The target was a DRBM domain-containing protein from the fungal family Fomitopsidaceae, and the sequence used may represent just one domain of it. The binder was an antibody Fv with heavy and light variable domains.

Target sequence: MSTNQDNKPISHWRMELNNIVQKNKALGEVKWDKDYSPHGHQGPWTAVVRINGVEYGTGQGSSKDAAREVAAKMAYEEVVRRLRGE

Starting Fv: VH: QVQLQQSGAELMKPGASVKISCKATGYTFTDYDMAWVKQRPGHGLEWIGEIDPESGSTNYNEKFKGKATFTADTSSNTAYMQLSSLTSEDSAVYYCARISDQSDSFAYWGQGTTLTVSS VL: DIQMTQTTSSLSASLGDRVTISCRASQDVDYLLNWYQQKPDGTVKLLIYYGITLQSGVPSRFSGSGSGTDYSLTISNLEQEDIATYFCQQSDSSGSTFGGGTKLEIK

Predicted complex (target, then binder):
């Protein structure tokens, strides 16, 4: 189970990603690619999040928000990994 | 520096149509959706809807379907909102706002355009 | 649709005070809640997003708190420039709803 820097179970990954990046400003700016769906507004949606231009996460979901949460979770875990020197 | 510059105040008669512009500078226009917001005197803010300037795709608040029409011109980095069949209920200040890709918050706002509809 | 309620429509406070403005959503918005400042001249500025995250360039005397359906904006050490109307907003990829606003005046 992933936890944030306060050792709580994480339930909103976009918020937690922004928090950890704000506390570690040397990582750079968080930026999202435009949401993509091959079927227009019906999904599935793909989201990609970058930090300082480098892809940190990608995700898919039935909605834009669901896809963004998956991508943010991956990015958060990658940030944690890099902060630990892994 | 991100800036949204809106067209000037409008005085219109009932039944007419008006087109309000929002020119964007300081960022890549097609990277962010643009929202439109209505504020009547003594009332709160109402989200009218939004446009993706890259695809032209729109999402309207049901209350404004048939009233508002959004377009975007990527050659001039300008978003437009047309309001049709004007009534006194359309008298308000109208804002454009750039939508954050992170939180769907409206991070940057235009200065507002006052529309007065009077007979 | 989600209803956003700011029960207090206006507030008076003194310079240096700590002020808290409340916002309630009709259903759980899971931190998809933002706070805005509208100055008397009509200028609108984002203060807080994701319920608690301070927007870049906003003074640290502003803070957001809450979860679920109940959120608050706190202004510590109130300053003259904080005369404004404050709005909460629920916003996601499908749409947006604003609270009715809380007008802050300084005695």
């Amino acid at each position: 189970m992933s936890t944030n820097q306060d050792n709580k179970p994480i339930s909103h990954w976009r918020m937690e990603l922004n928090n950890i990046v704000q506390k570690n400003k040397a990582l750079g700016e968080v930026k999202w690619d435009k949401d993509y769906s091959p079927h227009g507004h019906q999904g599935p949606w793909t989201a990609v999040v970058r930090i300082n231009g480098v892809e940190y996460g990608t995700g898919q979901g039935s909605s834009k928000d669901a896809a963004r949460e998956v991508a943010a979770k991956m990015a958060y875990e990658e940030v944690v990994r890099r902060l630990r020197g892994e | 520096q991100v800036q949204l510059q809106q067209s000037g105040a409008e005085l219109m008669k009932p039944g007419a149509s008006v087109k309000i512009s929002c020119k964007a500078t300081g960022y890549t226009f097609t990277d962010y959706d643009m929202a439109w917001v209505k504020q009547r005197p003594g009332h709160g803010l109402e989200w009218i809807g939004e446009i993706d300037p890259e695809s032209g795709s729109t999402n309207y608040n049901e209350k404004f379907k048939g009233k508002a029409t959004f377009t975007a011109d990527t050659s001039s980095n300008t978003a437009y909102m047309q309001l049709s069949s004007l009534t006194s209920e359309d008298s308000a200040v109208y804002y454009c706002a750039r939508i954050s890709d992170q939180s769907d918050s409206f991070a940057y706002w235009g200065q507002g355009t006052t529309l007065t509809v009077s007979s | 649709d989600i209803q956003m309620t700011q029960t207090t429509s206006s507030l008076s406070a003194s310079l240096g005070d700590r002020v808290t403005i409340s916002c309630r959503a009709s259903q759980d918005v899971d931190y998809l809640l933002n706070w805005y400042q509208q100055k008397p001249d009509g200028t609108v500025k984002l203060l807080i997003y994701y319920g608690i995250t301070l927007q870049s360039g906003v003074p640290s005397r502003f803070s957001g708190s809450g979860s679920g359906t109940d959120y608050s904006l706190t202004i510590s050490n109130l300053e003259q420039e904080d005369i404004a109307t404050y709005f909460c907003q629920q916003s996601d990829s499908s749409g947006s709803t604003f609270g009715g606003g809380t007008k802050l005046e300084i005695k």

The site combined helices, strands and loops. Arg14, Met15, Asn18, Asn19 and Gln22 formed a helical stretch beside the loop residue His12. A strand carried Lys31 and Trp32 and led into a loop bearing Lys34, while Lys64, Asp65 and Arg68 made a second helical patch. Here target residues have no prefix, and antibody residues are marked H: or L:, numbered sequentially along each chain.

All structures and effects described were predicted by a model, and none was checked by experiment. Each candidate carried one mutation and was compared with the reference, the best design up to that point, which was initially the starting Fv.

The first candidate, L:T53N, was predicted to leave binding essentially unchanged. In CDR-L2, L:Thr53 had only grazed Met15, Asn19 and Gln22, whereas the asparagine settled against Asn18. Nearby, L:Tyr49 gained a hydrogen bond to Gln22, but H:Asp33 lost its salt bridge to Lys34. The exchange of small polar residues seemed to redistribute contacts without net benefit, and the threonine stayed.

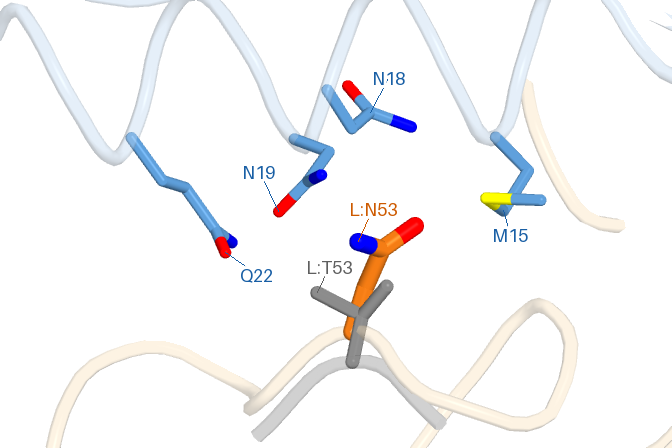
L:T53N is shown with Met15, Asn18, Asn19 and Gln22, with the old side chain in gray, the new one in orange and target residues in blue. Throughout, dashed lines are the polar contacts of just the one model drawn; the text follows the consensus of the predictions, so the two can differ.

H:D104S was neither favored nor disfavored by the calculation. The CDR-H3 aspartate had formed a salt bridge with Arg68 while lying close to the like charge of Asp65. Serine gave up both interactions and merely brushed Asp65. Removing an attraction together with a repulsion may have left the balance even, and the reference was kept.

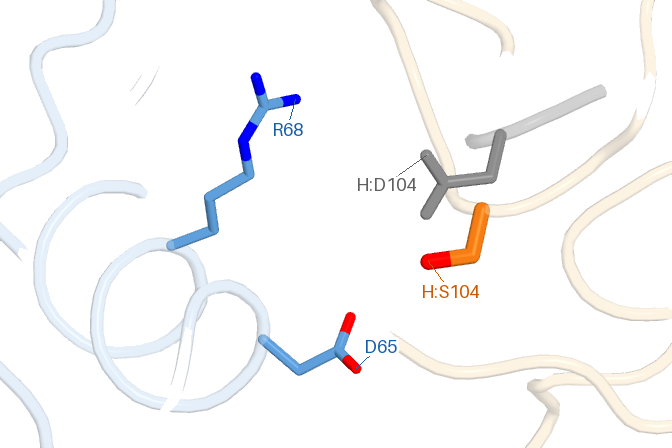
H:D104S is shown with Asp65 and Arg68.

L:Y50H was expected to reduce affinity. From CDR-L2, L:Tyr50 had lain across Arg14, Met15 and Asn18, but histidine retained only the contact with Arg14. H:Asp101 also lost its hold on Trp32. The smaller, more polar ring was probably a poorer cover for this helical surface, and the mutation was dropped.

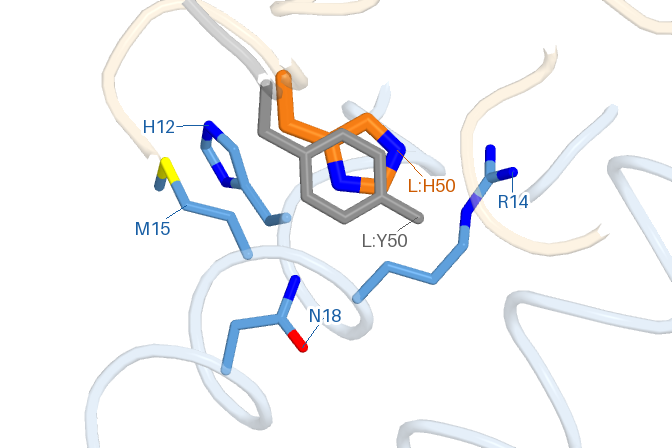
L:Y50H is shown with His12, Arg14, Met15 and Asn18.

With H:D31F, the model found binding about as likely as before. H:Asp31 of CDR-H1 had paired with Lys31, while the phenylalanine made only a glancing contact with Lys34. The Lys31 salt bridge thus appeared dispensable, as ion pairs can be when water competes for both partners. The ring offered no advantage and was not retained.

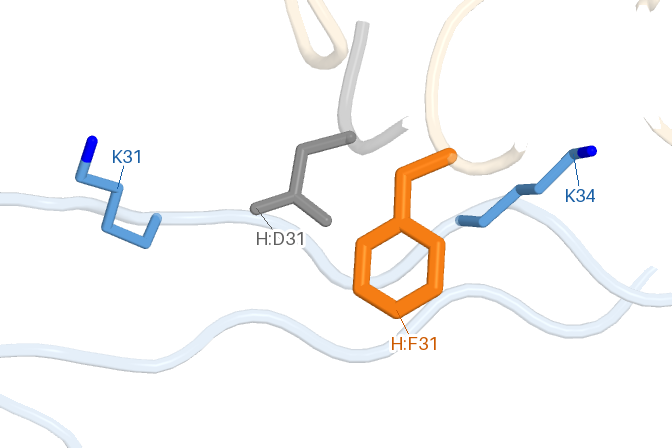
H:D31F is shown with Lys31 and Lys34.

H:Q102E was predicted to improve binding. In CDR-H3, H:Gln102 had hydrogen-bonded to Asn18 and rested against Trp32. Glutamate, nearly identical in shape, preserved both contacts and added a hydrogen bond from its backbone to Arg14. H:Asp33 switched from Lys34 to Lys64, and L:Asp92 no longer lay close to Asp65. An extra negative charge plausibly suited a site rich in arginine and lysine, although the glutamate formed no salt bridge itself. This candidate became the reference.

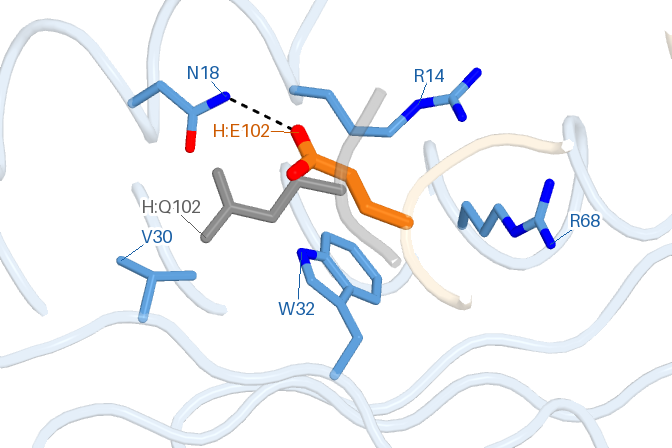
H:Q102E is shown with Arg14, Asn18, Val30, Trp32 and Arg68.

The calculation strongly disfavored L:Y31R. The CDR-L1 tyrosine had nestled against His12 and Met15, both good partners for an aromatic ring. With arginine, the model could not place the antibody reliably, so no new contacts could be described. A flexible cation was presumably a poor substitute for the ring, particularly on a helix already carrying Arg14. The tyrosine remained.

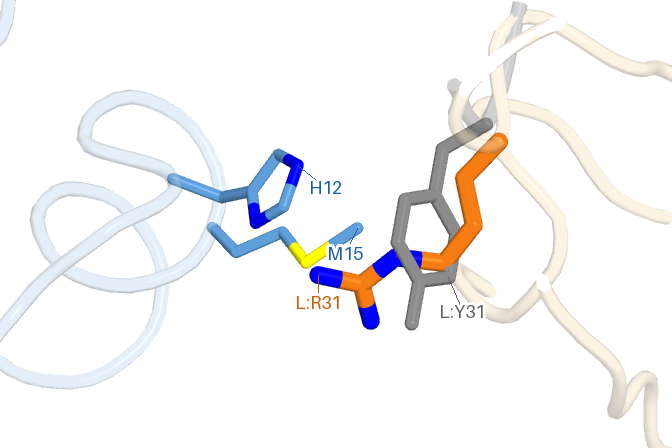
L:Y31R is shown with His12 and Met15, with the variant superimposed on the pose of the earlier design.

H:D101W was expected to reduce affinity sharply. In the reference, this CDR-H3 aspartate lay along Trp32, Asp33 and Lys34, near the like charge of Asp35, with its backbone hydrogen-bonded to Arg68. Tryptophan kept that bond but leaned on Lys34, Asp35 and Lys64, leaving Trp32 and Asp33. Elsewhere, H:Ser57 lost a hydrogen bond to His41. The bulky indole may have been unable to fit along the strand, a cost that relief of the repulsion did not repay. It was not carried forward.

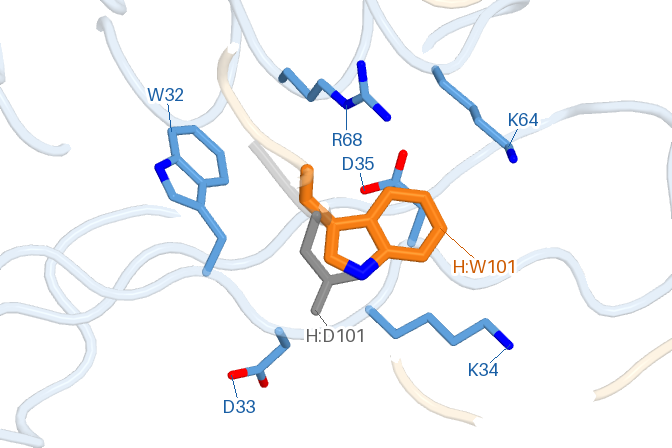
H:D101W is shown with Trp32, Asp33, Lys34, Asp35, Lys64 and Arg68.

H:Y32R made the antibody more likely to bind, by the model. H:Tyr32 of CDR-H1 had scarcely reached Lys34, whereas arginine hydrogen-bonded to the backbone of Trp32. H:Asp101 shifted too, trading its earlier packing for contact with Lys31 and a main-chain hydrogen bond with Trp32. Despite the nearby lysines, a long hydrogen-bond donor seemed to suit this position, probably because it could reach an available backbone carbonyl. The new reference carried both H:Q102E and H:Y32R.

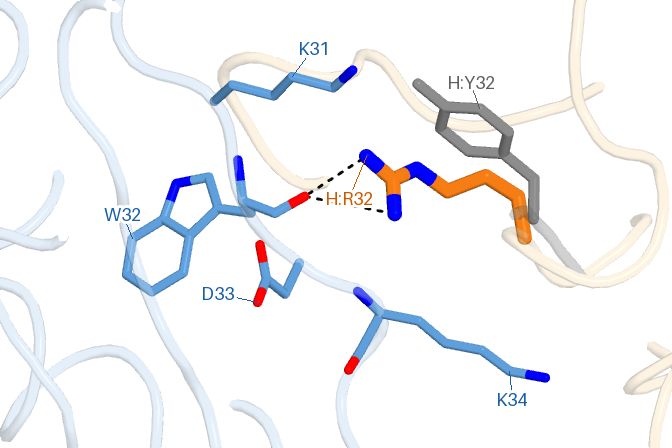
H:Y32R is shown with Lys31, Trp32, Asp33 and Lys34.

Predicted affinity changed little with H:S57Q. The CDR-H2 serine had sat against His41 and hydrogen-bonded to both its side chain and its backbone. The longer glutamine only skimmed Gly40 and His41. That these bonds could be lost without a clear penalty suggested that this loop contributed little. The serine was kept.

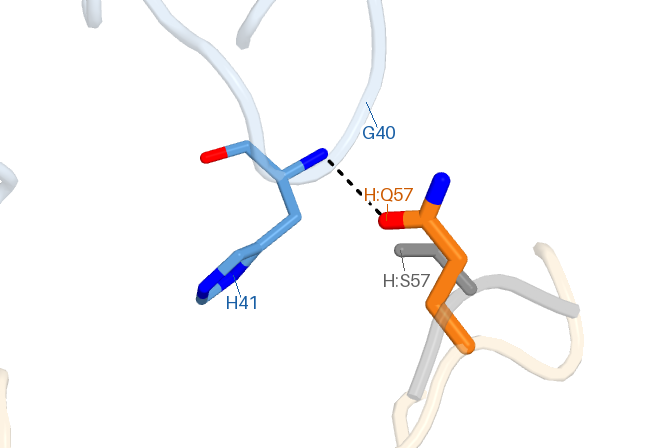
H:S57Q is shown with Gly40 and His41.

L:S93K likewise had no clear effect on predicted binding. L:Ser93 of CDR-L3 had been hydrogen-bonded to Asp65 through side-chain and backbone groups. Lysine might have paired with that acid, but it found no stable partner on the target. Meanwhile H:Glu50 gained a salt bridge to Lys64 and L:Asp30 met His12, perhaps offsetting the loss. The reference stood.

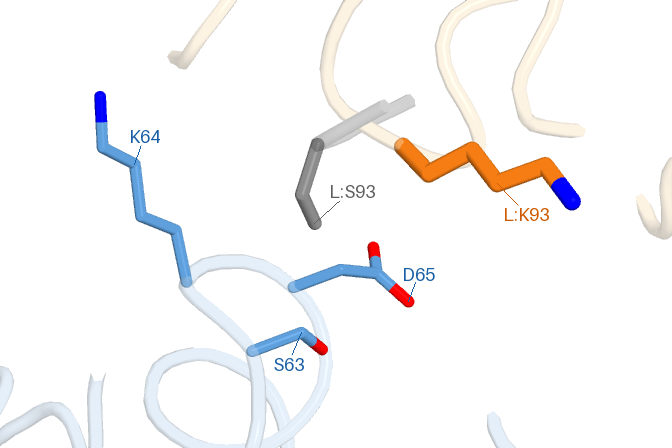
L:S93K is shown with Ser63, Lys64 and Asp65.

The calculation was indifferent to H:E50D. The CDR-H2 glutamate had been only marginally in contact with Lys64, and the shorter aspartate had no persistent contact with the target. H:Asp104 picked up a salt bridge to Arg68, while H:Glu102 lost a backbone hydrogen bond to Asn18. There was apparently little to lose by shortening this side chain, and the mutation was set aside.

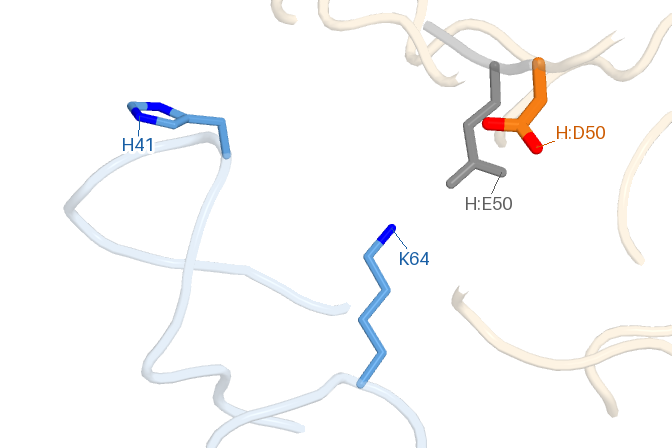
H:E50D is shown with His41 and Lys64.

L:Y50F was predicted to impair binding. The tyrosine in this reference lay against Arg14 and Met15, and phenylalanine kept both contacts and added Asn18. Local packing therefore did not explain the result, and the missing hydroxyl had shown no hydrogen bond to the target. Losses appeared in CDR-H3 instead, including the salt bridge that H:Asp104 now made with Arg14. Taken with the histidine candidate, this suggested that both the ring and the hydroxyl of tyrosine mattered, the latter perhaps indirectly. L:Tyr50 was retained.

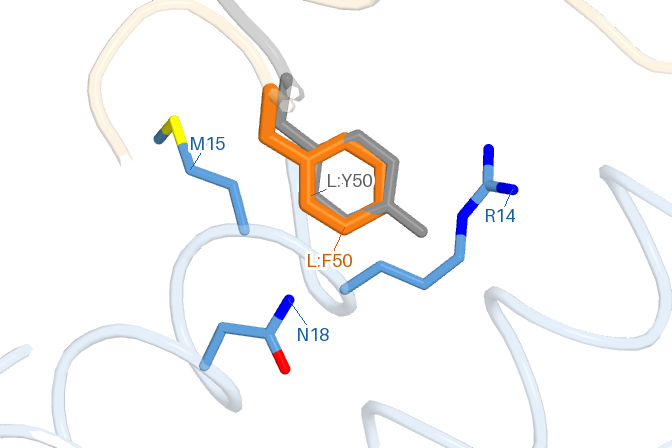
L:Y50F is shown with Arg14, Met15 and Asn18.

H:D104E was expected to enhance affinity. The reference aspartate had paired with Arg14 alone, whereas glutamate, longer by a methylene group, bridged Arg14 and Arg68 together. L:Tyr50 gained contact with Asn18 and L:Ile52 with Asn19, although L:Tyr49 let go of Asn18. The carboxylate remained near Asp65. Since serine had been no worse than aspartate, an acid here seemed to outweigh that repulsion only when it could reach both arginines. The mutation was added to the reference.

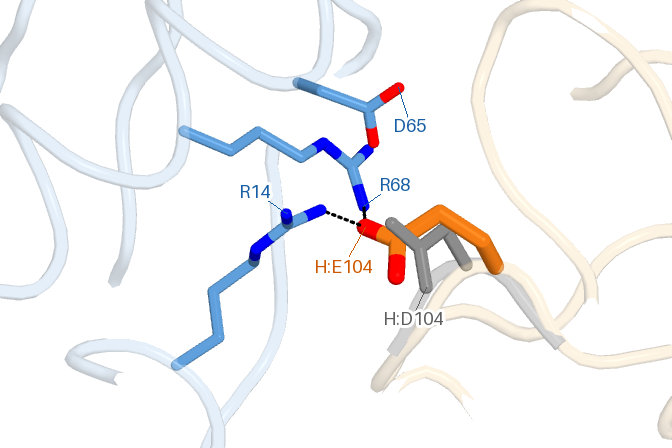
H:D104E is shown with Arg14, Asp65 and Arg68.

H:D33N left the antibody about as likely to bind, by the model. The CDR-H1 aspartate had formed a salt bridge with Lys64, which the neutral amide only brushed. In the light chain, L:Tyr49 regained its hydrogen bond to Asn18. H:Asp33 had already wandered between Lys34 and Lys64 in earlier candidates, consistent with a loose and replaceable ion pair. The reference was unchanged.

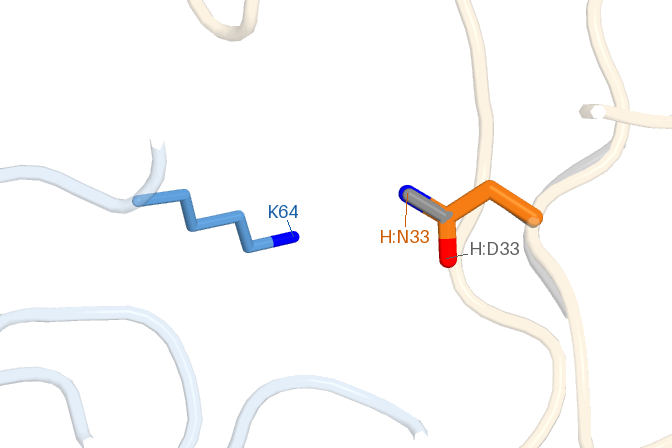
H:D33N is shown with Lys64.

A large loss of affinity was predicted for L:L32Y. The CDR-L1 leucine had made only light contact with Arg14 and Asp65, while tyrosine pressed against Arg14 and hydrogen-bonded to it. However, H:Glu102 lost its backbone hydrogen bond to Trp32, and L:Ile52 lost contact with Asn19. The larger ring may have crowded the interface and shifted its neighbors, though the contacts did not fully account for so large an effect. The leucine stayed.

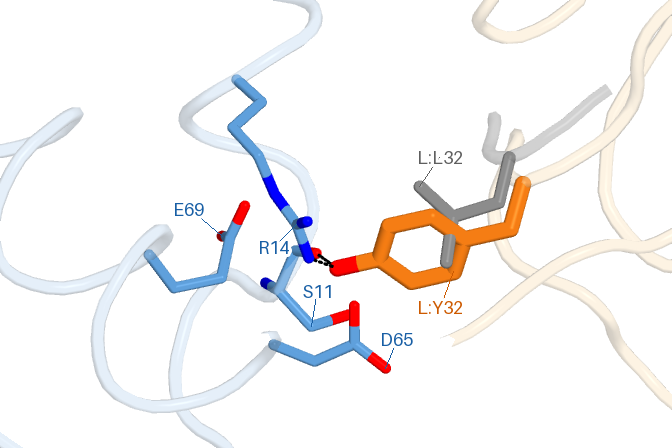
L:L32Y is shown with Ser11, Arg14, Asp65 and Glu69.

H:D52T was heavily disfavored by the calculation. H:Asp52 of CDR-H2 had formed a salt bridge with Lys34, present since the starting design, and the uncharged threonine hardly met the lysine. Contacts of H:Ser57 with His41 and of L:Ile52 with Asn19 also disappeared. Unlike the ion pairs of H:Asp31 and H:Asp33, this one appeared to anchor the complex, and the aspartate was kept.

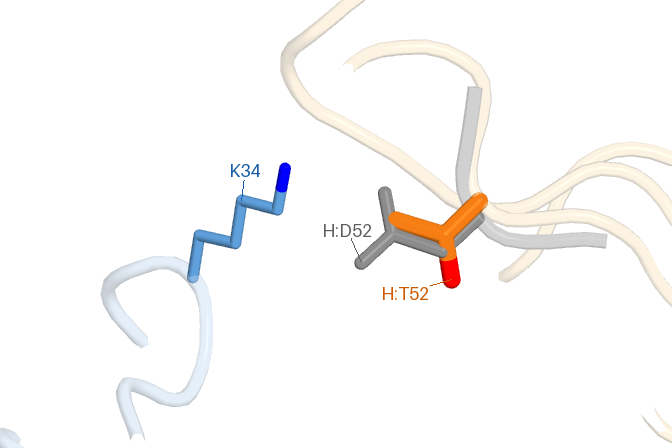
H:D52T is shown with Lys34.

The best design overall combined H:Y32R, H:Q102E and H:D104E. The calculation favored it by a wide margin over the starting Fv and modelled its interface with confidence.

Final Fv: VH: QVQLQQSGAELMKPGASVKISCKATGYTFTDRDMAWVKQRPGHGLEWIGEIDPESGSTNYNEKFKGKATFTADTSSNTAYMQLSSLTSEDSAVYYCARISDESESFAYWGQGTTLTVSS VL: DIQMTQTTSSLSASLGDRVTISCRASQDVDYLLNWYQQKPDGTVKLLIYYGITLQSGVPSRFSGSGSGTDYSLTISNLEQEDIATYFCQQSDSSGSTFGGGTKLEIK

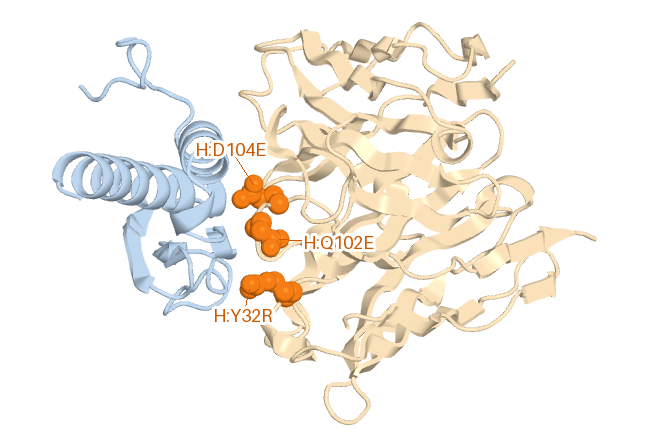
The final complex is shown with the target in pale blue, the antibody in pale orange and the side chains that differ from the start as orange spheres.

Taken together, the predictions favored a binder with well-placed acids facing the target's basic residues: aspartate at H:52 for Lys34, and glutamate at H:104, long enough to span Arg14 and Arg68. Along the strand at Trp32, they favored backbone recognition, with arginine at H:32, the compact aspartate at H:101 and glutamate at H:102. On the helix around Met15, they preferred tyrosine at both L:31 and L:50. Positions H:31, H:33, H:50, H:57, L:53 and L:93 tolerated the substitutions tried, even where a salt bridge or hydrogen bond was lost. The changes to avoid, by the model, were removing the charge at H:52, putting arginine at L:31, replacing L:Tyr50 even with a similar ring, and introducing bulky aromatics at H:101 or L:32.